# Substitutions in an antibody Fv modelled against an Oerskovia protein

The target is an IrrE N-terminal-like domain-containing protein from Oerskovia: MSDHRAWLTSAGLDRARSIDEARGIVATRRGRPVDVVDGPLGEGVSGMWLSMPDGEKVIVSSEAALSPRHRQHIIAHELVHILDACDDPTAPPPGPQRRNRYEDPVEHRAESLASELMMSIEATGGVAHRLAGMERYR

The starting Fv, numbered sequentially along its heavy (H:) and light (L:) chains, is: VH: EVQLVESGGGVVQPGGSLRLSCAVSGFTVSYYDMHWVRQAPGKGLDWVSLIGYGGGNKYYADSVKGRFTISRDSSKNSLYLQMNSLRTEDTALYYCAKDPEYGSYRFFGRFDIWGQGTMVTVSS VL: DIQMTQSPSSLSASVGDRVTITCRASQSILAFLNWYQQKPGKAPKLLIYVAWLSESGVPSRFSGSGSGTDFTLTISSLQPEDFATYYCQQGYSAPVTFGPGTKVDIK

Predicted structure:
Amino acid sequence: MSDHRAWLTSAGLDRARSIDEARGIVATRRGRPVDVVDGPLGEGVSGMWLSMPDGEKVIVSSEAALSPRHRQHIIAHELVHILDACDDPTAPPPGPQRRNRYEDPVEHRAESLASELMMSIEATGGVAHRLAGMERYR
Amino acid sequence: EVQLVESGGGVVQPGGSLRLSCAVSGFTVSYYDMHWVRQAPGKGLDWVSLIGYGGGNKYYADSVKGRFTISRDSSKNSLYLQMNSLRTEDTALYYCAKDPEYGSYRFFGRFDIWGQGTMVTVSS
Amino acid sequence: DIQMTQSPSSLSASVGDRVTITCRASQSILAFLNWYQQKPGKAPKLLIYVAWLSESGVPSRFSGSGSGTDFTLTISSLQPEDFATYYCQQGYSAPVTFGPGTKVDIK
Repeated sequence: MSDHRAWLTSAGLDRARSIDEARGIVATRRGRPVDVVDGPLGEGVSGMWLSMPDGEKVIVSSEAALSPRHRQHIIAHELVHILDACDDPTAPPPGPQRRNRYEDPVEHRAESLASELMMSIEATGGVAHRLAGMERYR
Repeated sequence: EVQLVESGGGVVQPGGSLRLSCAVSGFTVSYYDMHWVRQAPGKGLDWVSLIGYGGGNKYYADSVKGRFTISRDSSKNSLYLQMNSLRTEDTALYYCAKDPEYGSYRFFGRFDIWGQGTMVTVSS
Repeated sequence: DIQMTQSPSSLSASVGDRVTITCRASQSILAFLNWYQQKPGKAPKLLIYVAWLSESGVPSRFSGSGSGTDFTLTISSLQPEDFATYYCQQGYSAPVTFGPGTKVDIK
């Protein structure tokens, strides 16, 4: 993974305008629903992915999310893990996302790609907001 | 239609051997972590072993290490527990159980589906 | 190994009562705690996972709370079908360990 932009394009995420759109794209690739739930996970855990019989759950720690954008970033991190499980079903699944735990190469990669996805969403969403704002000035 | 059906229990003497089977229907056995959990009559639940998704890493409770071997056969969609050098304290109802997590070594044993169990009695 | 304890070991309650069962881990297990219900002659049934998430089909009167070392299962209005033994179980690290169980009887 030497090019984060190439990863976004191959995953079909380069045109997602929101984290919810990204979630939907990942759900399509996974072939199962992907739902987001907020709740406590304990000290030092920001997010978690659980695979359920009826779909995937992404849990965001109600104790850790500092802002709506931070919540979106936590979700993006778990979406990377779900996509990786689609591409390599023999890879061991990751542990829970921990605040400030990027020494693990798998978690470091997921954090880097999540940052790239968030930047792409903000750029795509910012264009949409700017166009909508221009229409109002008429 | 998801079902786990254990078999192979019985009465054996101490030092004997048994092979338990768990026939799986409704899902592919190799796609999930699969576990054995036992319950002695009138007692609580006691985790025995797991075989992991994919590469099939195997884990055992200390009380059974070196005596029990977990395995699976994807062509028969079945899970097995080979029990050797059985002791009276191994007397229990043995359940197989499904863990929906894909090979997580950091989150073991969320058992969403259980079989009805097969009884193993080790007595002289 | 992570030891799990439960309190009380047994209780008697009337239909409609609020029942609270506690579970303690010997070290932090974050939120990786599950609750099971077991009726005589039956396999355990998963009720709650990740300390507070309900399994599909579980009545809303069952709820879980806690993280770290201290956890609670609450039955808000006990029903006749809820008389059973309840087990907590940590899934944080191997070996997987269960609490000793709490038996809930009708009074």

All structures and binding outcomes here come from computation rather than measurement.

## L:W52Y

The first design puts tyrosine in place of CDR-L2's L:W52, which lies across target residues V37 to P40 and I59 and hydrogen-bonds to the P40 backbone. With L:W52Y, the predicted hold on the target loosens, and the starting Fv remains the incumbent. No reliable pose emerges, but the smaller ring probably cannot reproduce the indole's combination of coverage and hydrogen bonding.

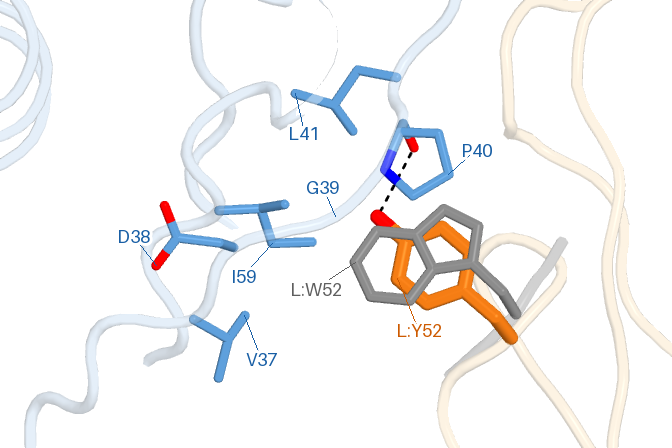
L:W52Y is shown beside target V37 to L41 and I59, with the old side chain gray, the new one orange and the target blue. The close-ups each come from a single predicted structure, whose polar contacts are dashed; only those that persist from model to model count as bonds in the text.

## L:A31R

In CDR-L1, L:A31 rests against target L41, and their backbones share a hydrogen bond. If arginine is introduced here, binding is predicted to weaken greatly. The complex cannot be modelled with confidence; plausibly, such a close backbone approach leaves no room for a long, charged side chain.

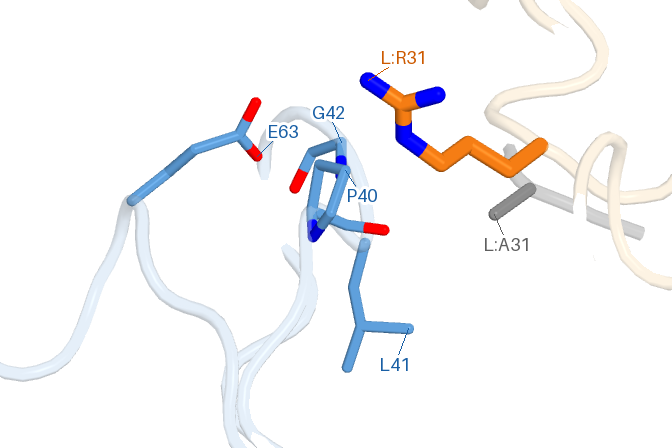
L:A31R is shown with target P40, L41, G42 and E63.

## L:L53F

L:L53, in CDR-L2, makes a hydrophobic contact with target I59. Its phenylalanine mutant is classed as reducing predicted affinity and is set aside. The pose is uncertain, though a rigid ring may fit this strand surface less well than branched leucine.

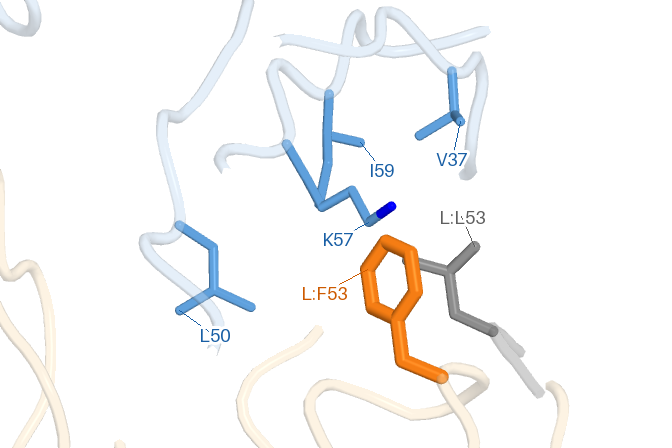
L:L53F is shown with target V37, L50, K57 and I59.

## H:Y53R

H:Y53, in CDR-H2, only grazes A91 in a proline-rich target loop. With arginine there, the modelled hold tightens, and this design becomes the incumbent. H:R53 hydrogen-bonds to the A91 backbone and lies against P93. Proline-rich loops offer carbonyls but few donors, which probably suits a flexible hydrogen-bond donor.

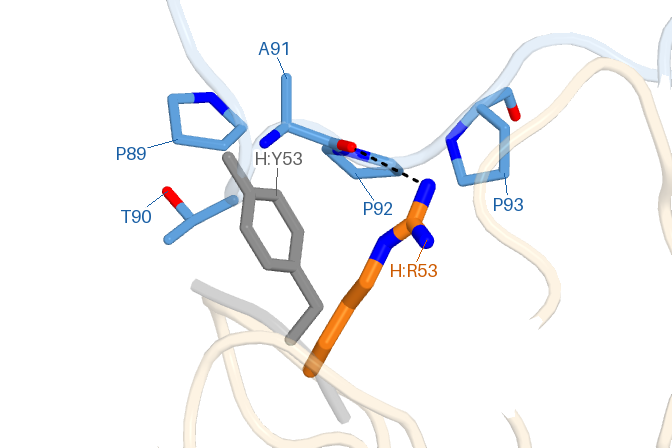
H:Y53R is shown beside target P89 to P93.

## H:R106S

In CDR-H3, H:R106 brushes target G95 and P96. If it is shortened to serine, binding is expected to stay about the same, so the incumbent stands. Serine still skims P96, on which H:Y59 now packs. The arginine side chain appears to contribute little.

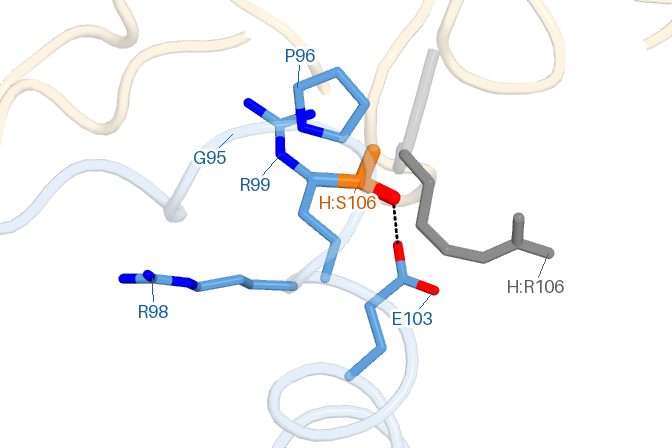
H:R106S is shown with target G95, P96, R98, R99 and E103.

## H:G103I

H:G103, also in CDR-H3, has marginal contact with target W49, P93 and P94. The isoleucine mutant is computed to be roughly affinity-neutral and is not retained. Isoleucine meets target L50 and H:Y102 gains contact with P93, but this added packing brings no clear benefit.

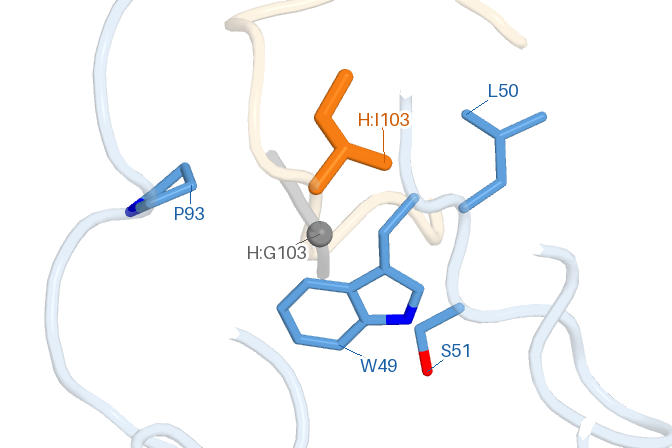
H:G103I is shown with target W49, L50, S51 and P93.

## L:W52K

This design gives lysine to L:W52, the residue covering target V37 to P40 and I59. The predicted hold loosens sharply, and no trustworthy pose is found. Tyrosine at least keeps a flat face, whereas lysine brings a thin chain and a charge. Together, the two results suggest that the site depends on a broad aromatic surface.

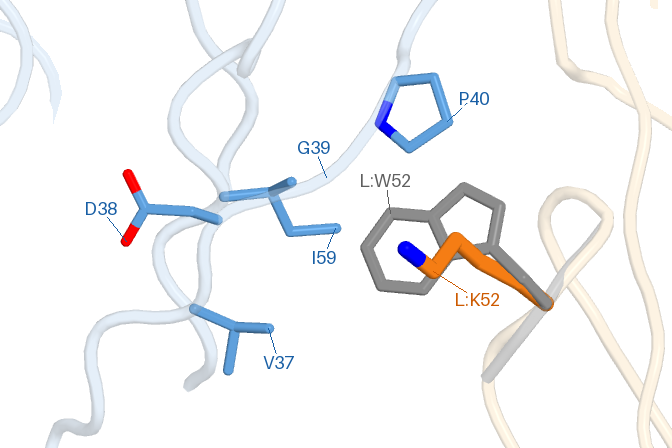
L:W52K, laid onto the earlier design's pose, is shown with target V37 to P40 and I59.

## H:G103S + L:L30D

Here serine replaces H:G103, loosely adjoining target W49, P93 and P94, while aspartate replaces CDR-L1's L:L30, which sits against target G42. If both are introduced, binding is predicted to improve, making this the incumbent. H:S103 barely reaches P93, while L:D30 contacts G42 and V45 and forms a salt bridge with target R98. That charge pair is a plausible explanation, but the design cannot separate the two substitutions.

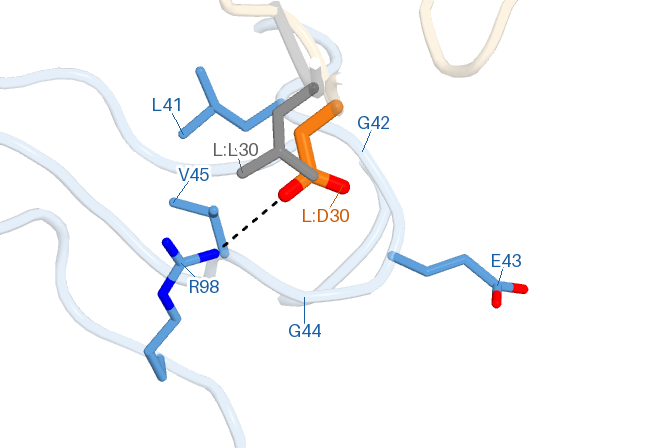
L:L30D is shown with target L41 to V45 and R98.

## L:A31D

Aspartate now replaces L:A31, the backbone partner of target L41. This mutant is classed as strongly reducing predicted affinity, and its placement on the target is unresolved. Since both charges fare badly, the likely problem is added bulk or the burial of any charge beside L41.

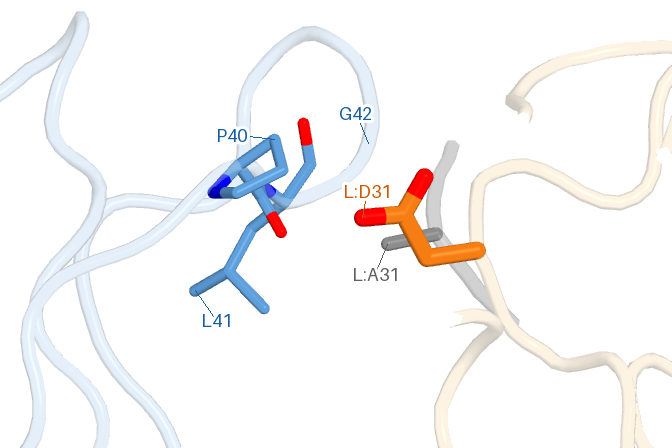
L:A31D is shown with target P40, L41 and G42.

## H:F108Y

H:F108, in CDR-H3, has no consistent contact with the target. With tyrosine there, the computed hold tightens, and the substitution joins the incumbent. The tyrosine makes no steady contact either, but H:Y105 now lies against target R101. The effect may be indirect, through the conformation of CDR-H3.

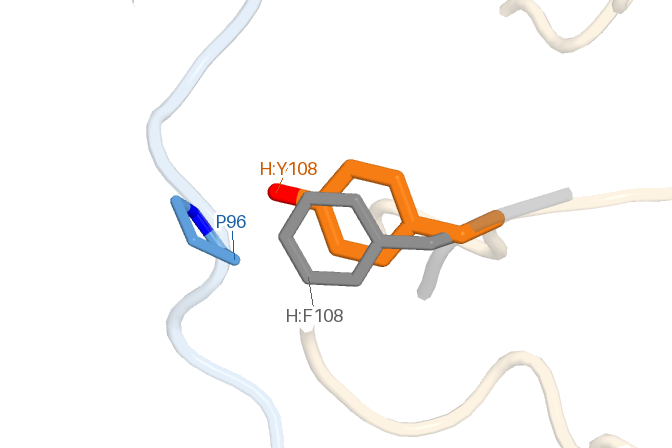
H:F108Y is shown with target P96.

## H:G52R

H:G52, in CDR-H2, likewise lacks a stable target contact. If it becomes arginine, binding is expected to weaken, so glycine stays. The arginine only skims target P93. Elsewhere, H:R53 bonds to the P89 backbone, H:Y102 meets R30 and L:V50 meets M48, while H:Y105 leaves R101 and L:D30 loses a hydrogen bond to the E43 backbone. The added bulk seems to shift the interface unfavorably.

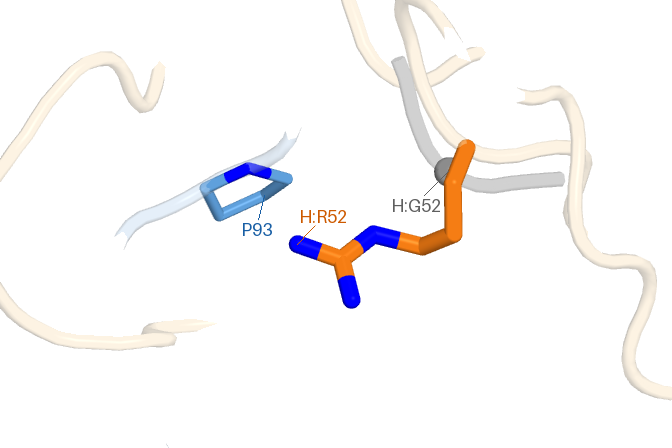
H:G52R is shown with target P93.

## L:E55T

L:E55, in CDR-L2, lightly touches target M52 and P53. The threonine mutant is predicted to enhance affinity and becomes the incumbent. Threonine itself scarcely reaches M52, but H:D112 now packs on target P53, H:Y105 meets Q97, and the H:R106 backbone hydrogen-bonds to Q97. Removing a negative charge near the target's acidic D54 and E56 may let the Fv settle closer.

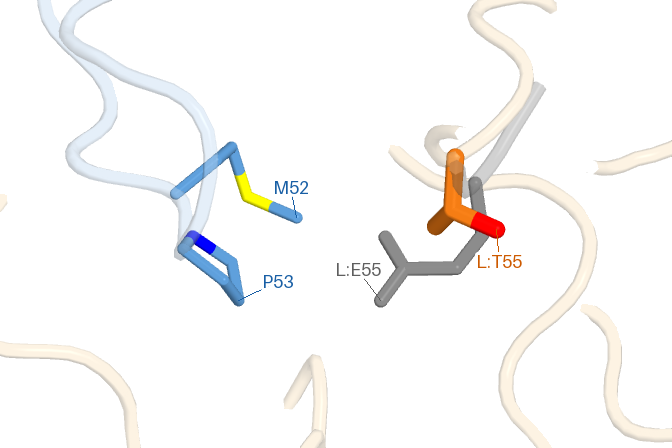
L:E55T is shown with target M52 and P53.

## H:R53W

In the incumbent, H:R53 rests on target P92. With tryptophan in its place, the modelled hold loosens, and arginine is kept. The indole spreads over T90 to P93, yet H:Y31 loses P89, and both H:R106 and L:F32 lose Q97. As tyrosine also fares worse than arginine here, a rigid ring may accommodate this loop less well, even when it covers more of it.

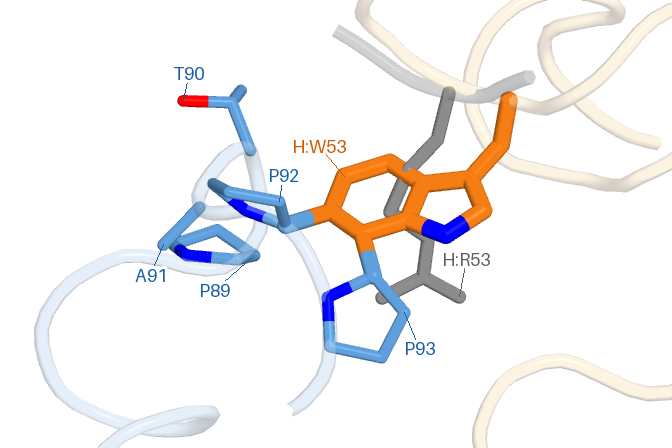
H:R53W is shown beside target P89 to P93.

## H:Y102R

H:Y102, in CDR-H3, packs against target W49, A85 and P93, pairs backbones with S51, and hydrogen-bonds to the A91 and P92 backbone. If arginine replaces it, predicted binding stays about the same, leaving the incumbent unchanged. Arginine retains W49 and the S51 pairing and engages P89. H:S104 and L:D30 gain hydrogen bonds to target R101 and G44, respectively, and L:W52 gains V37, but H:E101 loses its salt bridge with target R30. These exchanges apparently balance.

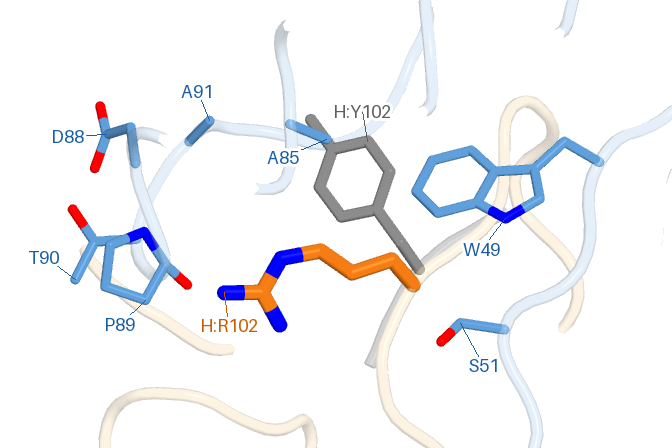
H:Y102R is shown with target W49, S51, A85 and D88 to A91.

## H:G54Q + L:D30L

This design places glutamine at H:G54, which grazes target T90, and restores leucine at L:D30, which contacts G42 and bonds to the E43 backbone. The double mutant is computed to be about affinity-neutral and is not adopted. Glutamine packs on T90 and leucine keeps G42, but the E43 bond disappears, as do the contacts of H:Y105, H:R106 and L:F32 with target Q97. Either the substitutions offset each other or neither matters much, so aspartate's own contribution remains uncertain.

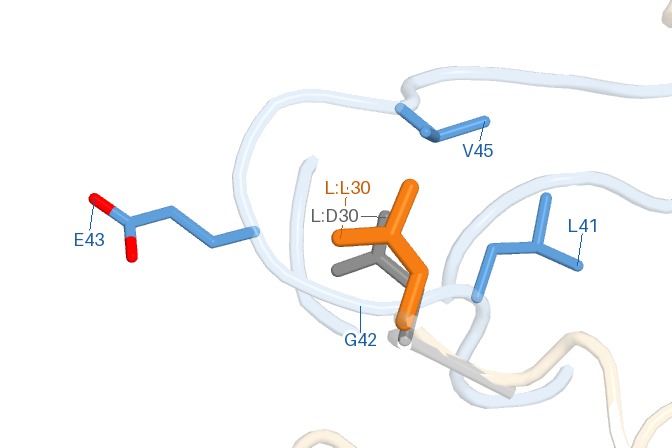
L:D30L is shown with target L41, G42, E43 and V45.

## The resulting Fv

The best design carries H:Y53R + H:G103S + H:F108Y + L:L30D + L:E55T. Its interface is modelled with confidence, and its predicted binding far exceeds that of the starting Fv.

Its sequence is: VH: EVQLVESGGGVVQPGGSLRLSCAVSGFTVSYYDMHWVRQAPGKGLDWVSLIGRGGGNKYYADSVKGRFTISRDSSKNSLYLQMNSLRTEDTALYYCAKDPEYSSYRFYGRFDIWGQGTMVTVSS VL: DIQMTQSPSSLSASVGDRVTITCRASQSIDAFLNWYQQKPGKAPKLLIYVAWLSTSGVPSRFSGSGSGTDFTLTISSLQPEDFATYYCQQGYSAPVTFGPGTKVDIK

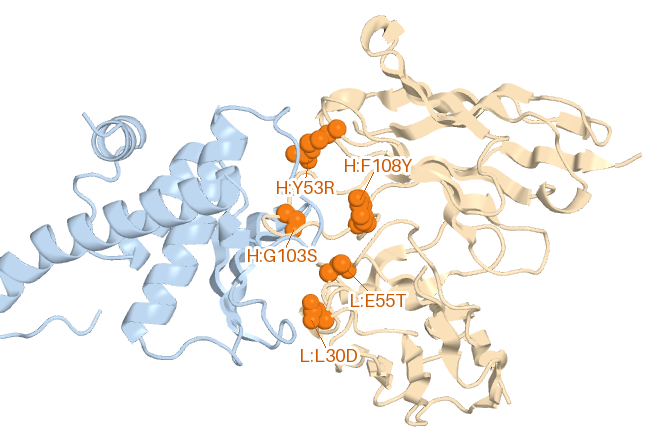
The final complex is shown with the target pale blue, the binder pale orange and the substituted side chains as orange spheres.

## What the predictions favor

On the light chain, the predictions favor tryptophan at L:52 over target D38 to P40 and I59, leucine at L:53 beside I59, and a small L:A31 that permits backbone pairing with L41. Alongside them, L:Y49, L:V50 and H:F107 cover the hydrophobic target residue L50.

CDR-H3 binds the same target strand, with H:Y102, H:S103 and H:S104 hydrogen-bonding to the W49 and S51 backbone, while H:E101 pairs with target R30. Position H:102 accepts tyrosine or arginine. Around this core, the models prefer flexible arginine at H:53 by the proline-rich loop, uncharged threonine at L:55 and tyrosine at H:108, the last two probably acting indirectly. H:S103 and L:D30 are supported only as a pair.

The models disfavor charged, larger residues at L:31, tyrosine or lysine at L:52, phenylalanine at L:53, arginine at H:52 and aromatic rings at H:53. Extra local packing does not by itself predict tighter binding, particularly when contacts elsewhere are lost.